# Designing a minibinder for a bacterial ACT domain-containing protein

Target, an ACT domain-containing protein from Bacteria: MPKTTQLTLTLESKPGVLAKISQALAGAGVNITAICAAETAGRGKIRMVVSDPARAKEALTAAKLRCGEEPALMVTLEDRPGALARVAEKLAAAKINIKCAYATTGGMGGSTTVVLSVSNVDKAASVLGV

Starting binder: GLRRASEAELEELRRRAEELARELGFERVRVRVLPNPEGPIYKVTFRAPSGRRFSVNLQFSDDPDSLRRTLRALEDYARFFEELANS

This is the structural model for those sequences.
Amino acid sequence: MPKTTQLTLTLESKPGVLAKISQALAGAGVNITAICAAETAGRGKIRMVVSDPARAKEALTAAKLRCGEEPALMVTLEDRPGALARVAEKLAAAKINIKCAYATTGGMGGSTTVVLSVSNVDKAASVLGV
Amino acid sequence: GLRRASEAELEELRRRAEELARELGFERVRVRVLPNPEGPIYKVTFRAPSGRRFSVNLQFSDDPDSLRRTLRALEDYARFFEELANS
Repeated sequence: MPKTTQLTLTLESKPGVLAKISQALAGAGVNITAICAAETAGRGKIRMVVSDPARAKEALTAAKLRCGEEPALMVTLEDRPGALARVAEKLAAAKINIKCAYATTGGMGGSTTVVLSVSNVDKAASVLGV
Repeated sequence: GLRRASEAELEELRRRAEELARELGFERVRVRVLPNPEGPIYKVTFRAPSGRRFSVNLQFSDDPDSLRRTLRALEDYARFFEELANS
């Protein structure tokens, strides 16, 4: 199954937390391949795929930010309108929540690879045939 | 609980997203509505001139201030993305 290392941070509702994250990543020189935020009712989470997960986790830990890992699915989509919506429709029909769905960087002229962070990765893989 | 945005709320979200993209130097922004069992997801994706993409998933709640809070979250994440794009 196509897996990726996805780092996660849960946001406290404190001023300046986002600035701390951006400063820590910049200071470590970590390349961000893909990033997605999610916010519901004042609760936020950042999910990202980075070039060097160990370095990113070290930098975030040094900044006193708790960083976790979550399983995610990588799906290659047709580079045309509606492709992501069709995936979301299939997942919704199977009662799978989308936590984040985000494209990798550098999708210039090629197929688009999307990272899917979902409530049930194994079921999502089955539903999508991957 | 979570709910569908009204047409006016979605239009405001799109307008605000475009304002932020222009203000912060993103070359493009796209707002997509994704079906989801707990309620629709409003996915806003900013694209930097480098080609890097940054996304935030937003949802509307039954809270009377839901639109205001959603737009504030959009701005906070857009500024965060702009900092990442420049590092």

Every structure and every effect on binding described here comes from computation, not from experiment.

## The binder's third strand and its neighbours

Would F54I with N57F strengthen the binder's grip on the target?

Result: No, predicted binding stays roughly where it was, and the starting design remains the incumbent. Originally, binder F54 packs against target I35, while N57 pairs backbone to backbone with target A37 and E39. The variant docks differently: I54 only grazes target A37, and F57 lies against target L18, I35, C36 and A37. New hydrophobic packing may offset the lost hydrogen bonds.

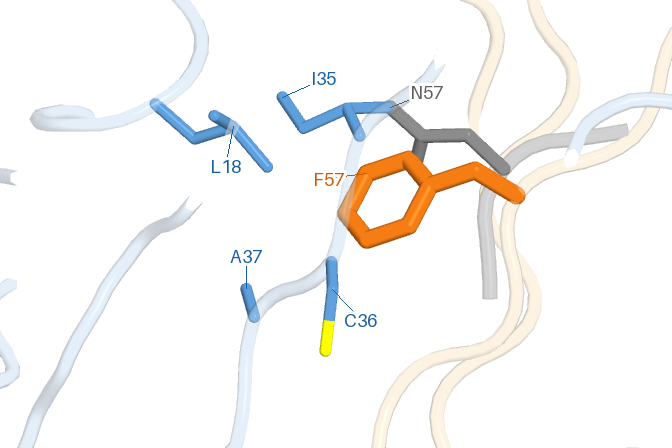
N57F (old side chain gray, new orange) beside target L18, I35, C36 and A37 (blue), with the old binder laid onto the new pose. Only one of the repeated predictions is pictured each time, with dashes for its possible hydrogen bonds; the description keeps to bonds found in a majority of the models.

Does R32D with Y77F hurt binding?

Result: Yes, predicted binding suffers badly, and no reliable pose emerges. Binder R32, on the first strand, has no lasting target contact. Y77, on the second helix, packs against target L11, L18, A37, E39 and I46 and hydrogen-bonds to E39. Phenylalanine lacks the hydroxyl for that bond, a plausible cause, although the charge reversal at 32 could also matter.

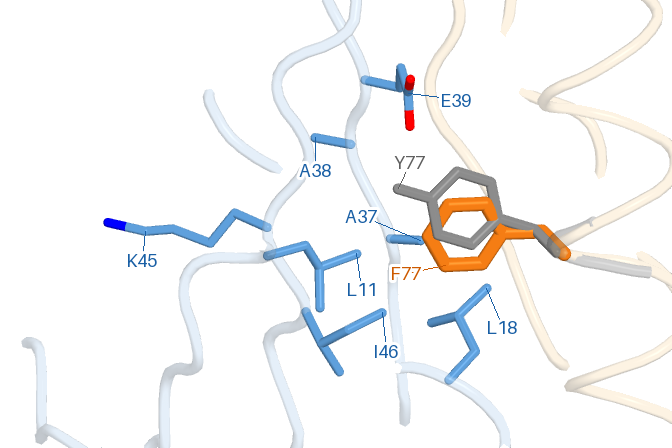
Y77F near target L11, L18, A37, E39 and I46, laid onto the earlier pose.

Where does the E38Q, S55N variant stand relative to the incumbent?

Result: Far ahead in predicted binding, so it becomes the incumbent. In the binder's loop, Q38 touches target N97 just as E38 does. On the third strand, N55 keeps serine's backbone pairing with target I35 and A37, adds hydrogen bonds to the backbones of I35 and A103, and packs on C36 and Y102. Its amide seems well suited to bridging two target strands, though it is not tested alone. Nearby, binder N57 trades a bond to target K99 for one to A101.

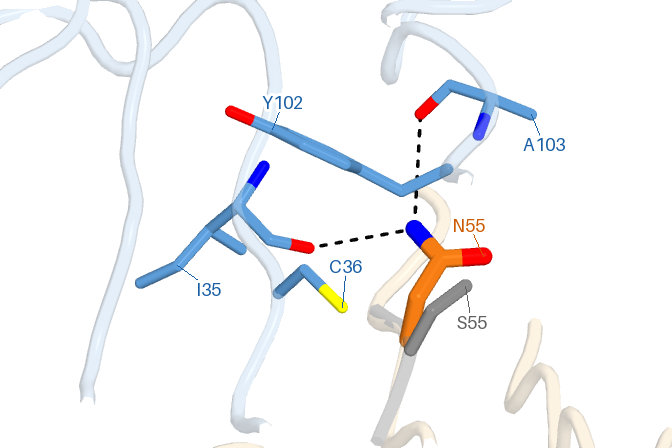
S55N among target I35, C36, Y102 and A103.

Is it true that Q59G with E83K would leave binding unaffected?

Result: No, predicted binding drops sharply. Binder Q59 pairs with the backbone of target E39 and hydrogen-bonds to T40, whereas glycine only brushes them. On the helix, E83 bonds to target S22, but lysine finds no steady partner. Binder N55 also loses its bond to target A103, so flexible glycine may be loosening the whole strand.

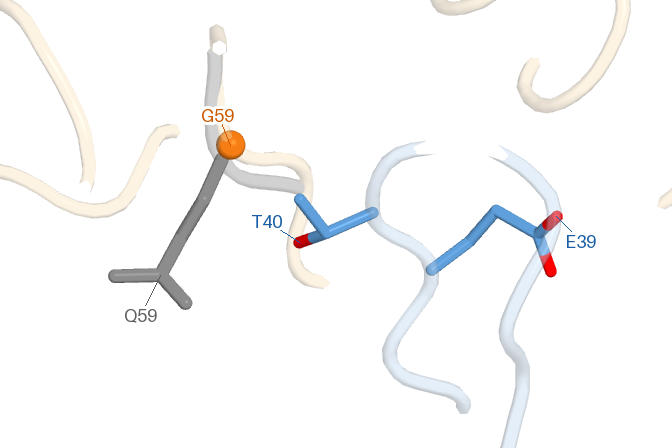
Q59G beside target E39 and T40.

What is the expected affinity change for the Q38E, R53A, S61D variant?

Result: A large predicted increase, making this the new incumbent. Binder R53 skims target A103, T104, T105 and their neighbours, while the small A53 packs on A103. Binder G51 gains backbone pairing with target G106, suggesting that removing the arginine lets the strands meet. The restored E38 adds a backbone bond to target N97, and loop residue D61 touches target A41 less than serine does. The three contributions cannot be separated.

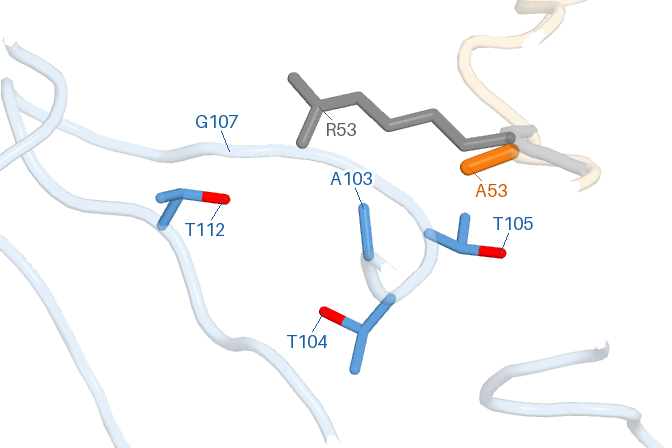
R53A near target A103, T104, T105, G107 and T112.

## The second helix and the sheet beside it

I need a binder at least as good as the incumbent. Does the N57Y, F80Y, E83A variant clear that bar?

Result: No, it is predicted to fall far short. Binder Y57 keeps asparagine's hydrogen bonds and adds packing on target K99 and A101. However, F80 covers target L18, I21, S22, I35 and I46, whereas Y80 packs only on L18 and bonds to S22. A hydroxyl may fit poorly in this largely hydrophobic patch. A83 gives up only faint contacts, and binder G51 loses its pairing with target G106.

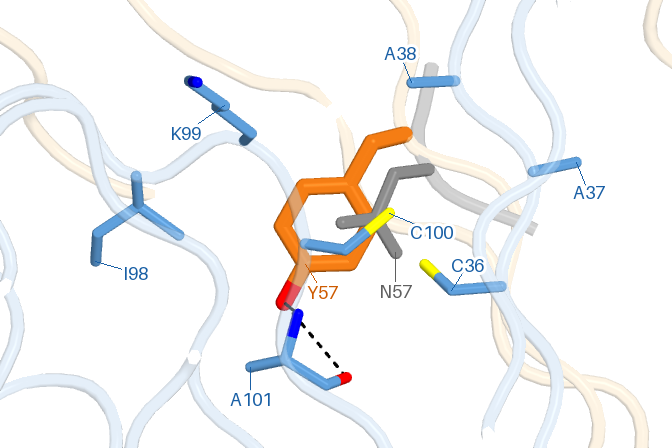
N57Y among target C36, A38, K99, C100 and A101.

Would A53V with D76N tighten the grip?

Result: No, the modelled grip is much weaker and the pose shifts. Binder V53 packs on and bonds to target T105, leaving alanine's place against A103. On the helix, N76 bonds to the backbone of target S13, where D76 only grazes L18. Meanwhile, binder Y77 loses target L11 and F81 loses C36. Branched valine may be too bulky here, but N76 could also drive the shift.

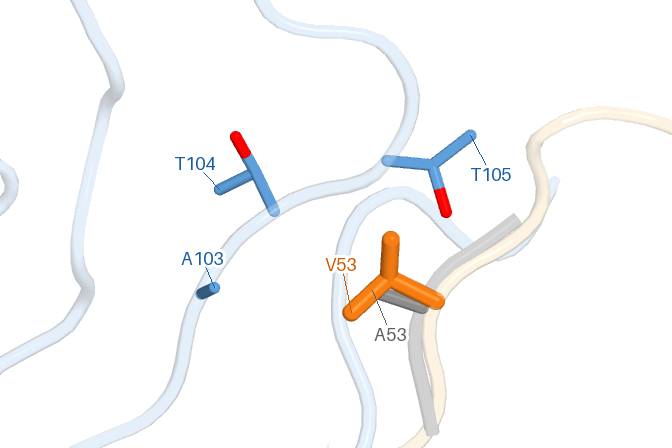
A53V beside target A103, T104 and T105.

Do L34W, P35H and Y77F together harm binding?

Result: Yes, predicted binding is far poorer, and the binder moves. In the incumbent, binder L34 and P35 rest on the target helix bearing L84, A88 and E89. W34 instead meets target I21, S22, I32 and I35, and H35 brushes S22. F77 leaves target E39 for L84, A103 and V114. Both variants carrying Y77F fare badly, which casts suspicion on losing the hydroxyl without isolating it.

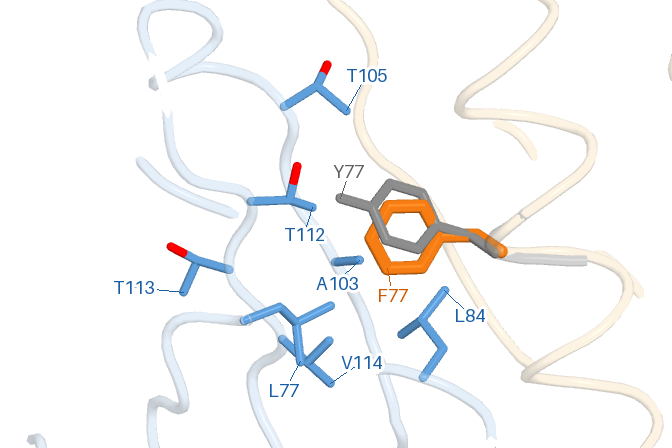
Y77F near target L84, A103 and V114, with the old binder laid onto the new pose.

How does the I41W, G51Y, Q59N variant compare with the incumbent?

Result: Far behind in predicted binding, despite several added contacts. On the binder's second strand, W41 extends isoleucine's contact with target I98 to A38 and K99. Y51 keeps glycine's pairing with target G106 and packs there too. The shorter N59 still bonds to target T40 but loses backbone pairing with E39, and binder N57 loses its bond to A101. Extra bulk apparently cannot make up for disturbed strand pairing.

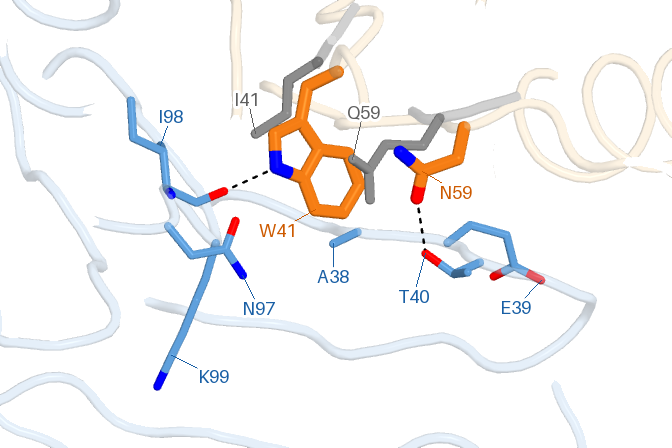
I41W and Q59N near target A38, E39, T40, I98 and K99.

Would L58Y with R69D leave binding untouched?

Result: No, predicted binding collapses, with no dependable pose. Binder L58, on the third strand, only grazes target E39, and helix residue R69 only grazes A41 and G42. Such faint contacts do not explain the loss. Tyrosine might disturb the binder's fold, or aspartate might be repelled by target E39.

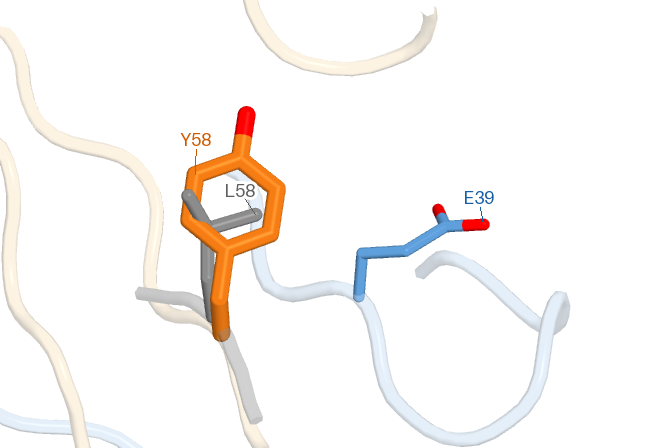
L58Y beside target E39, laid onto the earlier pose.

What affinity change is expected from K43L with D76E?

Result: A clear predicted increase, and this variant takes over as incumbent. On the second strand, binder K43 packs on target L84, A101 and Y102, while L43 keeps only A101. The longer E76 packs on target L18, which D76 hardly reaches. Binder F80 loses target I35, so the contacts alone explain little. Removing a charge from a hydrophobic surface may help, as may the closer approach to L18.

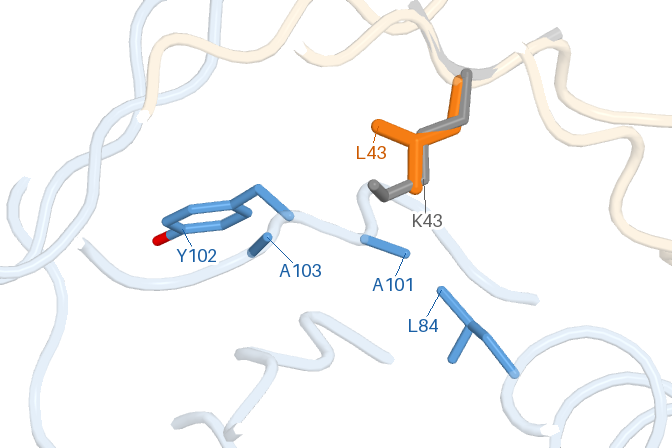
K43L beside target L84, A101, Y102 and A103.

Does the E76Y, L84I variant at least match the incumbent?

Result: No, it falls far short in the prediction and docks differently. Binder E76 packs on target L18, and binder L84 on target L25. Afterwards, Y76 merely brushes target R80 and I84 has no steady contact. A bulky ring or a β-branched side chain could each upset how this helix sits.

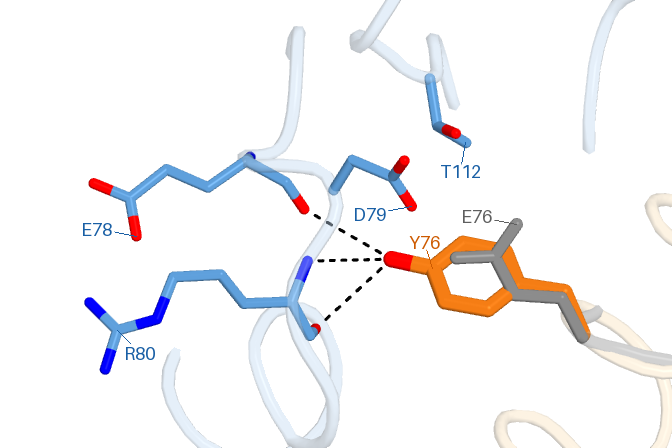
E76Y near target E78, D79 and R80, with the old binder laid onto the new pose.

## The first and third strands

Would V33I, F54M and N57M strengthen the binder's hold?

Result: No, the predicted hold is weaker. Binder I33 grazes target A85 as valine does, and M54 still packs on target I35. M57 keeps the backbone pairing with target A37 and E39 but loses asparagine's bond to A101 and its packing on C36. Further along, binder G51 and A53 lose their bonds to target G106 and T105. A less securely bonded strand is a plausible explanation.

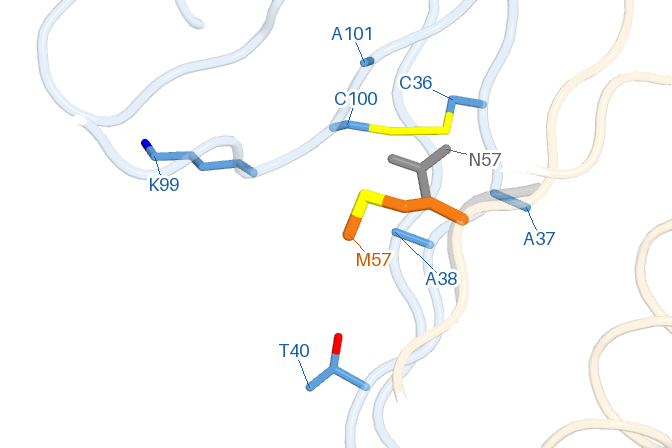
N57M among target C36, A38, K99, C100 and A101.

Does F54Y with L58E hurt binding?

Result: No, predicted binding is essentially unchanged, so the incumbent stays. Binder Y54 packs on target I35 as phenylalanine does, and E58 touches target E39 as lightly as leucine does. Position 54 seems to have room for a hydroxyl. Position 58 accepts an acid, so the earlier L58Y, R69D result does not reflect a strict need for leucine.

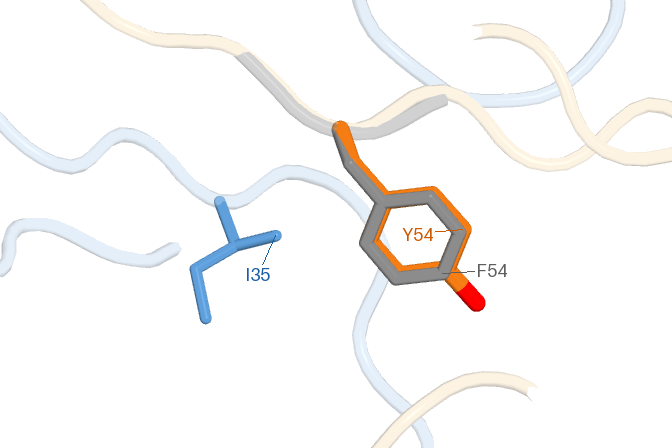
F54Y against target I35.

Where does the R32V, R68E variant stand against the incumbent?

Result: Level in predicted binding, and it is not carried forward. Binder R32 only skims target L84 and A103, and valine makes no lasting contact. Helix position 68 has no steady target partner with either charge. Arginine thus appears dispensable at 32, pointing to Y77F or to aspartate itself in the R32D, Y77F result.

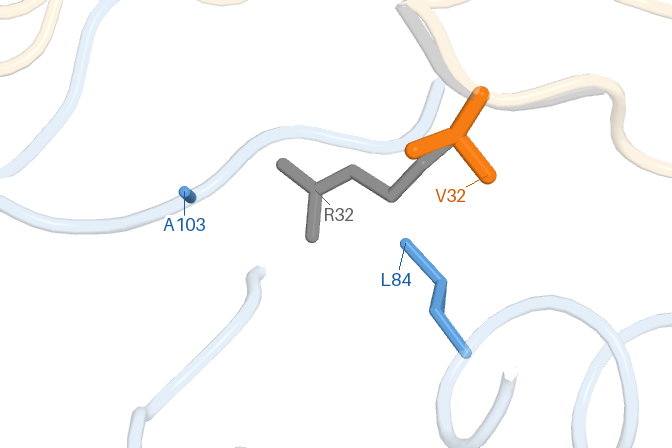
R32V near target L84 and A103.

## The loop after the first strand and the central contacts

Is it true that E38A with N55Q would make no difference to binding?

Result: No, predicted binding drops steeply and the pose changes. Binder A38 loses all of glutamate's contacts with target N97. Q55 still bonds to target I35 and A37, but its own backbone now pairs with A101 and A103. One extra methylene may spoil asparagine's fit between the strands, though the lost loop anchor could matter as much.

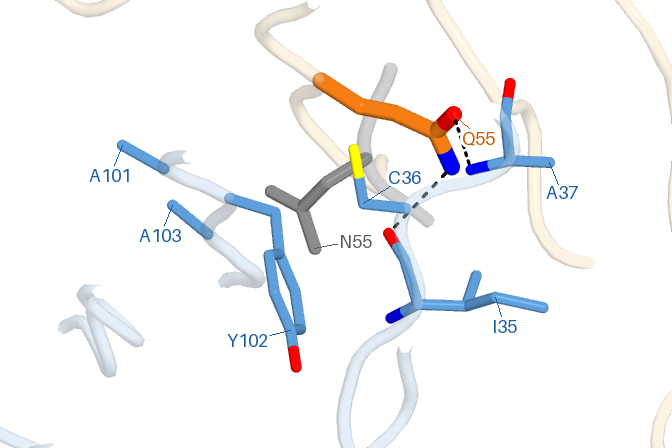
N55Q among target I35, C36, A37, A101, Y102 and A103.

What is the expected affinity change for L34Y, E76F and F80P together?

Result: A large predicted decrease, with no trustworthy pose. In the incumbent, binder L34 packs on target L84, E76 on L18, and F80 on L18, I21 and S22. Proline removes that aromatic ring and probably distorts the helix, although the new rings at 34 and 76 may contribute.

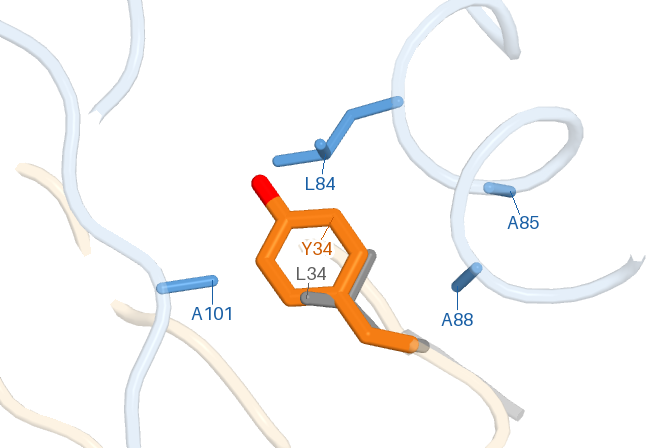
L34Y near target L84, A85, A88 and A101, laid onto the earlier pose.

I want to match or beat the incumbent. Does N36T with I41V manage that?

Result: No, its predicted binding falls short. Binder N36 hydrogen-bonds to target N97 and the backbone of I98, while I41 packs on I98. T36 only grazes I98, and V41 has no steady contact. Binder P35 and P37 also lose packing on target E89, A92 and K95, suggesting that the shorter side chains leave the loop poorly anchored.

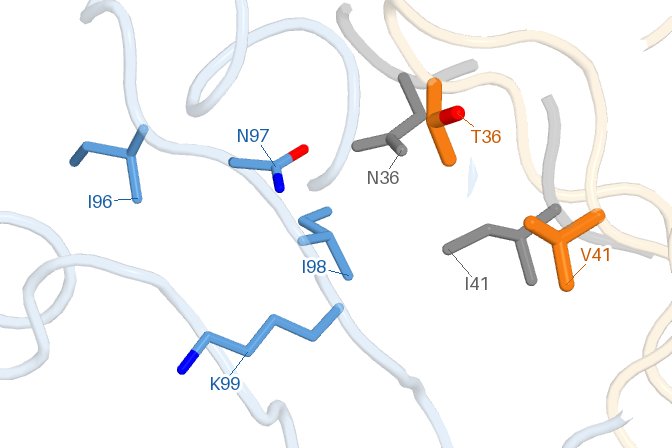
N36T and I41V beside target I96, N97, I98 and K99.

Would G51K with F81Y improve the binder's grip?

Result: No, the computed grip is much weaker, in a different pose. Binder G51 pairs with target G106, and helix residue F81 packs on target I35, C36 and A37. K51 instead brushes target T40, and Y81 bonds to the backbone of target A101. The hydroxyl may be unwelcome against a hydrophobic strand, or lysine may disturb the end of the binder's own strand.

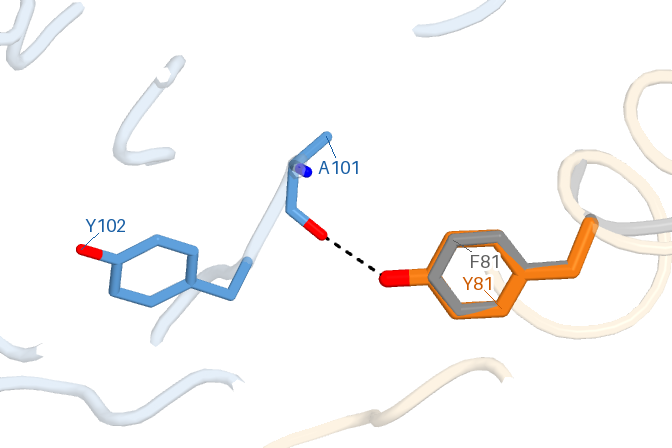
F81Y beside target A101 and Y102, with the old binder laid onto the new pose.

## What this target wants from a binder

The best design is the K43L, D76E variant, which also inherits R53A, S55N and S61D. Its interface is confidently modelled, and it is predicted to bind far better than the start.

Final binder: GLRRASEAELEELRRRAEELARELGFERVRVRVLPNPEGPIYLVTFRAPSGRAFNVNLQFDDDPDSLRRTLRALEEYARFFEELANS

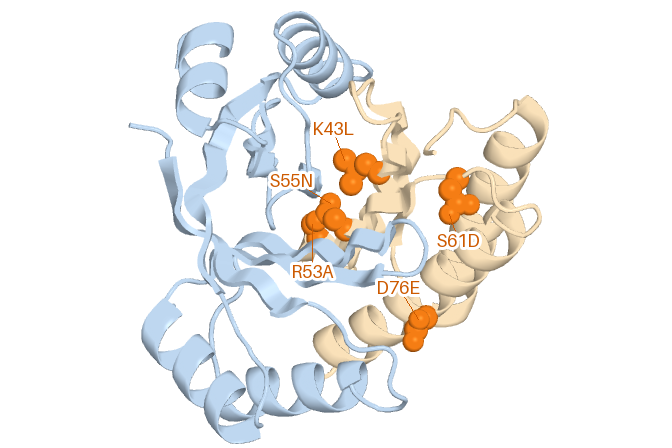
The final complex, target pale blue and binder pale orange, with side chains that differ from the start as orange spheres.

The predictions favor a binder strand that pairs with target I35, A37 and E39 and also reaches T105 and G106. Along it, they favor glycine at 51, small alanine at 53, phenylalanine or tyrosine at 54, and amides of the right length: N55 and N57 to reach the backbones of target A103 and A101, and Q59 beside T40.

On the binder's helix, they favor Y77 bonded to target E39, E76 against L18, and hydrophobic F80, F81 and L84 over the surface around target L18, I21, L25 and I35. Across the sheet, binder N36 and a hydrogen-bonding glutamate or glutamine at 38 hold target N97, while binder L34, P35, P37, I41 and L43 supply nonpolar packing.

Binder positions 32, 58 and 68 tolerate some substitutions. The predictions argue against hydroxyls at 80 or 81, losing the hydroxyl at 77, large rings at 34 or 76, proline in the helix, and extra bulk that costs strand pairing. Because every variant combines mutations, each single-position preference remains an inference.